# Fitting a nanobody to a putative gamma-glutamylcyclotransferase

Acidic side chains, small polar groups and aromatic rings lie close together at this site on a putative gamma-glutamylcyclotransferase from Christiangramia. A binder has to cover the greasy parts while replacing the hydrogen bonds that the polar parts make with water.

Target sequence: MENLFVYGTLRDEKIRQNIFGRRIKGREDLLAGYEKYSIRIPDNSSGNFYPAIRPSKKEKSTVKGMVLRLKEEELSMADSYEGNSYFREKLKLQSGIIAWAYIGKK

Starting nanobody: QVQLQESGGGLVQAGGSLRLSCAASGSVFGINGMGWYRQAPGKQREFVAISLKDKETYAGSVKGRFTISRDNAKNTVYLQMNSLEPEDTAVYYCNVFKAKLLYWGQGTQVTVSA

Computed backbone of the complex, before any changes:
Amino acid sequence: MENLFVYGTLRDEKIRQNIFGRRIKGREDLLAGYEKYSIRIPDNSSGNFYPAIRPSKKEKSTVKGMVLRLKEEELSMADSYEGNSYFREKLKLQSGIIAWAYIGKK
Amino acid sequence: QVQLQESGGGLVQAGGSLRLSCAASGSVFGINGMGWYRQAPGKQREFVAISLKDKETYAGSVKGRFTISRDNAKNTVYLQMNSLEPEDTAVYYCNVFKAKLLYWGQGTQVTVSA
């Protein structure tokens, strides 16, 4: 089992159910030292903006999200969904939970 | 904007093999993951396998029996299904992940008789 901290579209239970094929409850949590911003992910339908996070110069900056407990194969599904605009890194949340989080490449 | 065409389904006896194919066409640039899900009557759709870059991932129930492979030049994903059992009976759906969108094929029926 792996922990994944989500702060964007994966917070939506319907999106999670579509990707993972099961209901996955999240536990609310905070990530300190990071800030939210928007990235553009180009596709052929239209250019859409999606949430991303990056390290913040402000130590008190926090990102609100939730922690999902995923099987390793489900983490691979999340990787496929998030795509090449993000990379994953293990981070410590305010609760003390160690979780993966998707960080924007630019 | 991505169209998916599955093929290779059918009726097979337990212990047999089938190979599914799924060709992607249309706006195929930037396809990230390609994979297979299945749905048996009265059940939720479930994950089978996914190919992402150089990594293949399988559901526990099919590991060792099914093999996913990919021809990136043809934008085609394959599922080799060996040692089939009646519980593998389902509609198999190809899927594609692109730019936070999921595209699904219409499905191909696989029926495994005792």

All structures and binding outcomes here are predictions, with no experiments behind them. Numbering runs sequentially along each chain and follows no antibody scheme.

## The helix around Ser80 and the pocket by Glu82

Step 1 combined V28I and N32G in CDR1 and was predicted to bind worse than the starting design. The binder's Asn32 had hydrogen-bonded to the backbone of target Asp79 and Ser80, whereas glycine only grazed Ser80. Losing those bonds probably mattered, though neighboring Gly33 gained one. Position 28 made no lasting contact either way.

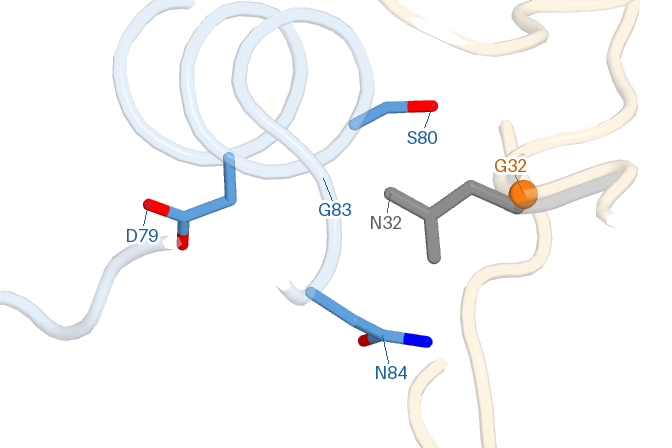
N32G near target Asp79, Ser80, Gly83 and Asn84, with the old side chain in gray, the new in orange and target residues in blue. Each close-up shows one of several predicted models, with close polar atoms joined by dashes; the text counts only contacts that most of the models share.

Step 2 tried N32Y, I50F, F97L and K100L, and predicted affinity was far lower, with no reliable placement on the target. The binder's Lys100 had lain against target Ile41, Tyr50 and Tyr81, hydrogen-bonding to Tyr86 and forming a salt bridge with Glu82. Leucine cannot supply those polar interactions, though the other changes may also have hurt.

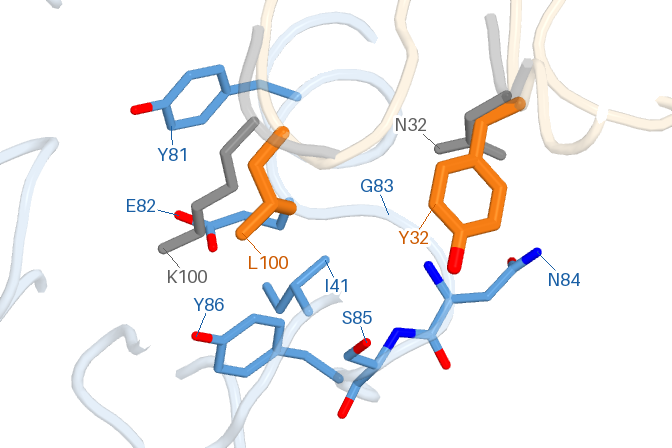
K100L and N32Y, laid onto the earlier design's pose, near target Tyr81, Glu82 and Asn84.

With K53R, Y58R, F97Y and K100N, step 3 also ranked far worse. Its binding geometry was uncertain, leaving no contacts to compare. Asparagine at binder position 100 is polar, but lacks lysine's reach and charge.

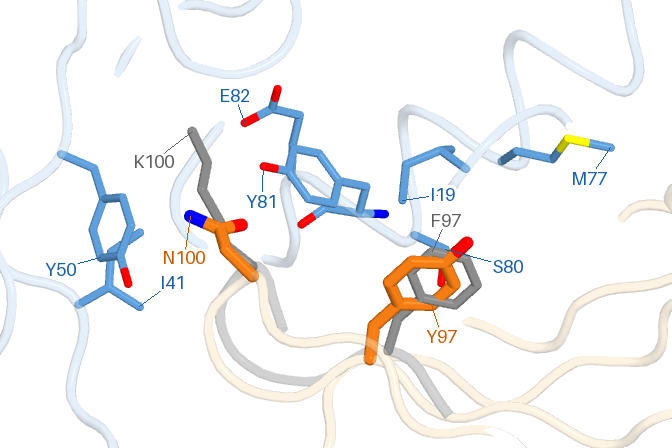
K100N and F97Y near target Tyr50, Ser80, Tyr81 and Glu82.

Step 4 paired F97W with K100M and was expected to be a much weaker binder, again without a dependable pose. Methionine resembles lysine's flexible stem without the charged tip. Tryptophan might also have crowded target Ser80 and Tyr81, where the binder's Phe97 had rested.

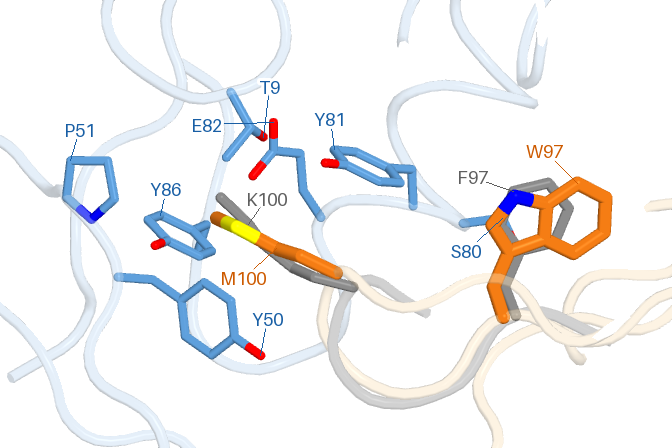
K100M and F97W near target Tyr50, Tyr81 and Glu82.

Step 5, comprising S27Q, T57R, K98L and K100V, was computed to be strongly unfavorable and could not be placed confidently. It removed the binder's Thr57, which had hydrogen-bonded to target Ser76. Like the previous three variants, it also lacked Lys100, a suggestive pattern, although that change was never isolated.

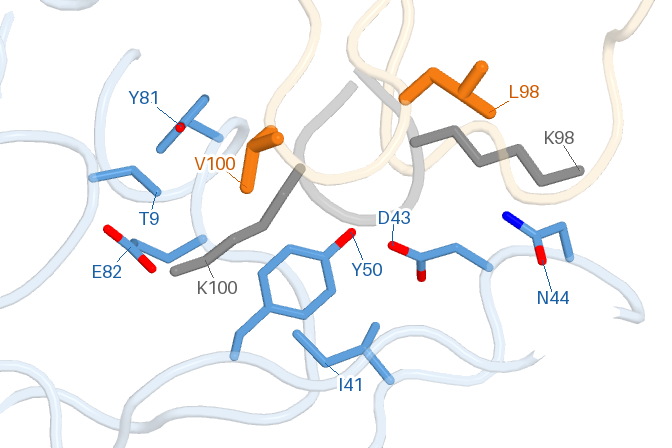
K100V and K98L near target Asp43, Tyr50 and Glu82.

N32Q and F97Q made up step 6, which ranked worse, so the starting design remained the current lead. The binder's Gln32 traded backbone bonds at target Asp79 and Ser80 for one at Asn84, while Gln97 bonded to Ser80 and the Tyr81 backbone. New hydrogen bonds may not repay the cost of stripping water from their partners.

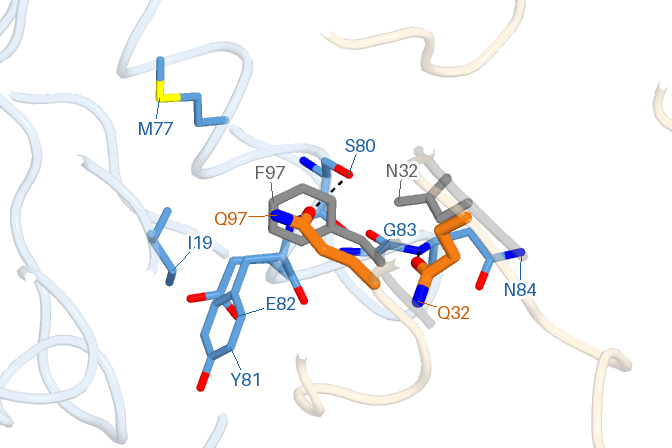
F97Q and N32Q near target Ser80, Tyr81 and Asn84.

## CDR2 and the surface near Asn84 and Asn44

Step 7, E56L alone, was predicted to bind better and became the current lead. Neither residue touched the target consistently, so contacts did not explain the gain. Removing a negative charge near an acidic surface is one possibility.

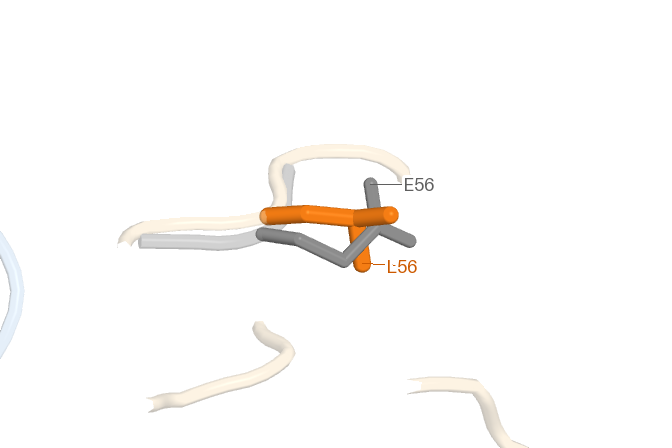
E56L, with no target residue close enough to draw.

Predicted affinity was higher again in step 8, with L52R and F97N, and both were carried forward. The binder's Arg52 kept leucine's contact with target Asp79 and Ser80 and added a hydrogen bond to Asn84, as suits a long stem with a polar tip. Asn97 exchanged the ring's packing for hydrogen bonds to Ser80, and binder Lys55 gained a bond to target Ser76.

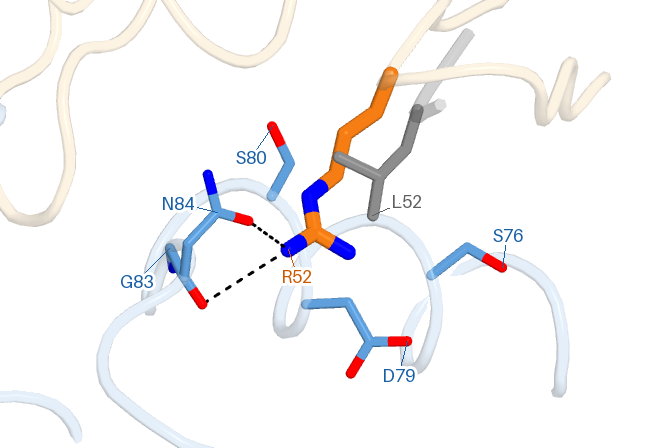
L52R near target Asp79, Ser80 and Asn84.

The single change K98I, in step 9, was computed to be unfavorable. The binder's Lys98 had leaned against target Asn44, but isoleucine found no regular partner, and several hydrogen bonds to Ser80 disappeared elsewhere. A long, charged side chain seemed better suited to this polar edge beside Asp43.

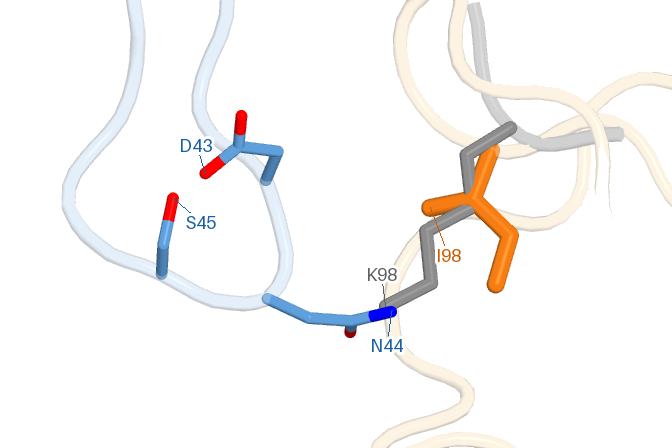
K98I near target Asp43, Asn44 and Ser45.

Step 10 brought D54G and N97F, left predicted affinity about the same, and was not kept. The binder's restored Phe97 covered target Ile19, Ser80 and Tyr81 in place of asparagine's hydrogen bonds, while position 54 stayed clear of the target. The two modes at 97 looked comparable, hinting that Arg52 had driven step 8's gain.

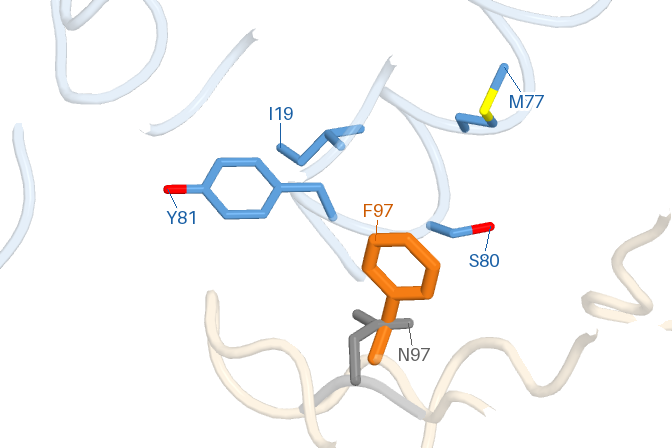
N97F near target Ile19, Ser80 and Tyr81.

G33Q with K53N, step 11, ranked far worse. The binder's Gln33 pressed against target Ser80, where glycine had made a backbone hydrogen bond, and Asn32 and Asn97 lost bonds to that serine. Asn53 also lost lysine's bond to target Asn84. Crowding at position 33 is a plausible but unseparated cause.

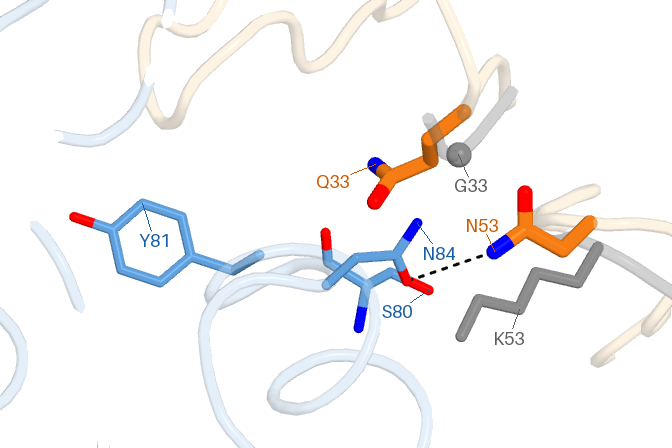
G33Q and K53N near target Ser80, Tyr81 and Asn84.

## CDR3 along Ile19 and Tyr81

Step 12 joined K53G, N97F, L101Q and L102I, and the result was expected to be a stronger binder, making it the current lead. The binder's Phe97 and Ile102 both met target Ile19 and Tyr81, with Ile102 also reaching Asn18; Leu102 had retained only Tyr81. Gln101 left target Asn44, binder Ser27 bonded to it, and Lys98 formed a salt bridge with Asp43.

Better hydrophobic coverage may have contributed, though no change was isolated. Gly53 gave up the bond to target Asn84, so that bond was apparently dispensable, pointing suspicion in step 11 toward Gln33.

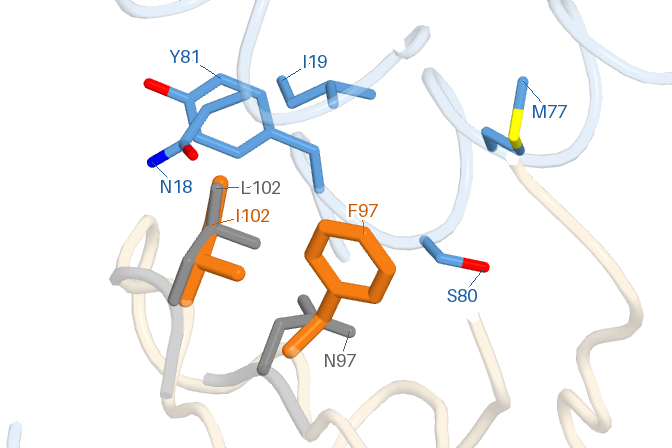
N97F and L102I near target Asn18, Ile19 and Tyr81.

For F29S and I102Q in step 13, predicted affinity was essentially unchanged, and the current lead stayed. The binder's Gln102 lost target Tyr81 but kept Asn18 and Ile19, adding a hydrogen bond to the Asn18 backbone that perhaps compensated. Position 29 only brushed target Asn44 in either form.

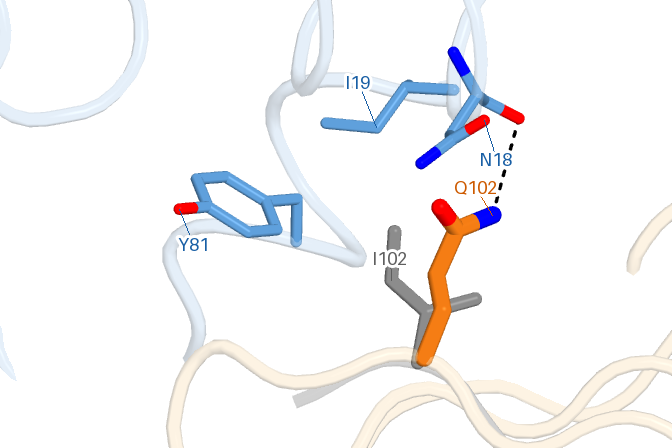
I102Q near target Asn18, Ile19 and Tyr81.

## The contacts at Ser76, Asp79 and Glu82

Step 14, K55S plus K100H, was predicted to bind worse. The binder's His100 still occupied the pocket, but made a hydrogen bond to target Glu82 in place of the salt bridge and lost the bond to Thr9. Ser55 no longer reached target Ser76. Either loss could have mattered, and each change removed a positive charge.

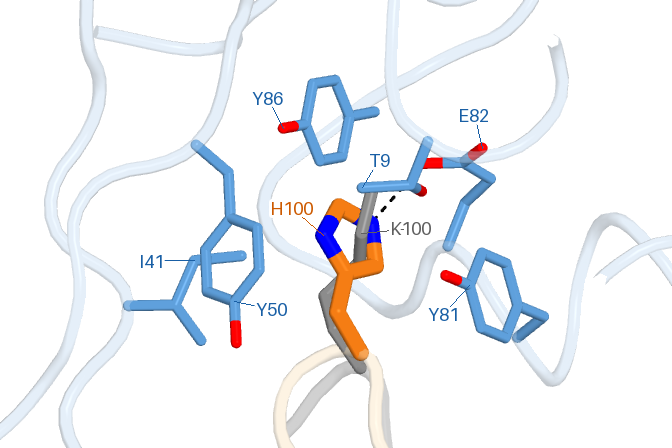
K100H near target Thr9, Tyr50, Tyr81 and Glu82.

Step 15 introduced R52Y, T57I, A99S and I102V and ranked far worse. The binder's Tyr52 bonded to the backbone of target Asp79 instead of to Asn84. Ile57, lacking a hydroxyl, lost its bond to target Ser76, as did Lys55, and the shorter Val102 lost Asn18. Ser99 gained a bond to the target's Pro42 backbone, seemingly too little to offset these losses.

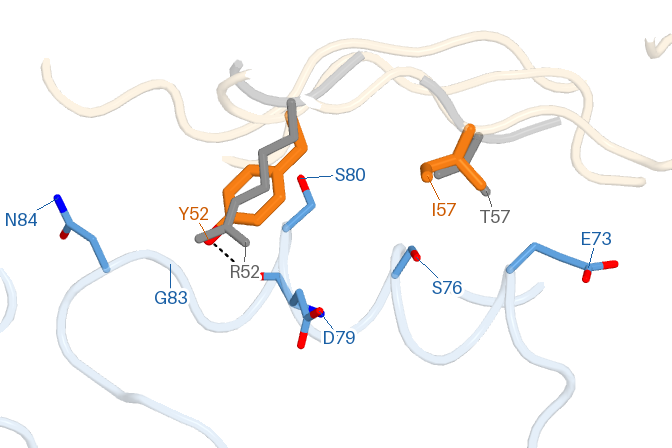
R52Y and T57I near target Ser76, Asp79 and Asn84.

R52P alone, in step 16, gave a lower predicted affinity. Proline hardly reached target Ser80 and lost arginine's contacts with Asp79 and Asn84, while binder Lys55 let go of Ser76. This supported a role for Arg52, although proline may also have distorted the loop.

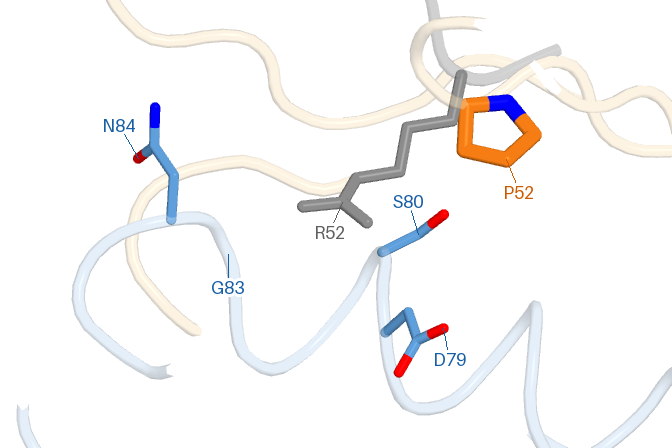
R52P near target Asp79, Ser80 and Asn84.

## What this surface asks of a binder

The best design came from step 12. It carried L52R, K53G, E56L, L101Q and L102I, with Phe97 restored, and was predicted to bind far better than the start, through a confidently modelled interface.

Final nanobody: QVQLQESGGGLVQAGGSLRLSCAASGSVFGINGMGWYRQAPGKQREFVAISRGDKLTYAGSVKGRFTISRDNAKNTVYLQMNSLEPEDTAVYYCNVFKAKQIYWGQGTQVTVSA

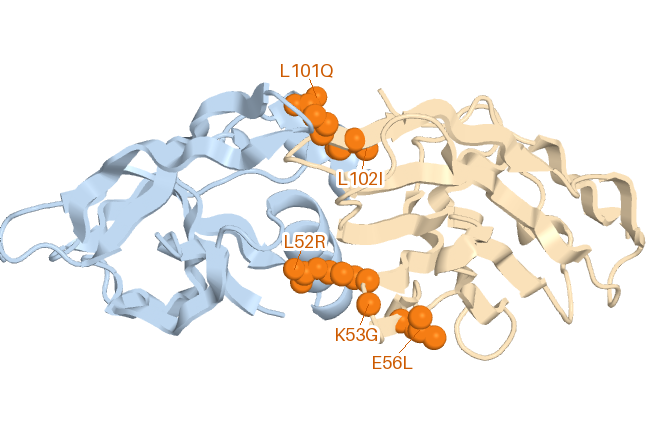
The final complex, with the target in pale blue, the binder in pale orange and side chains that differ from the start as orange spheres.

The predictions favor long, positively charged side chains on the binder: Lys100 reaching past the target's tyrosines to Glu82, Lys98 beside Asp43, and Arg52 lying across Asp79 and Ser80 toward Asn84. Lys55 and Thr57 supplied hydrogen bonds to target Ser76, while framework Tyr37 and Phe47 covered Ile19 and Met77. Binder Phe97 and Ile102 suited the patch at target Ile19 and Tyr81, though asparagine at 97 and glutamine at 102 appeared tolerable. Leucine was preferred to glutamate at binder position 56, despite making no steady contact.

The predictions argue against isoleucine at binder position 98 and proline at 52. Less directly, since the evidence came from combined changes, they discourage replacing Lys100 or Asn32, adding bulk at Gly33, or giving up the hydrogen bonds to target Ser76.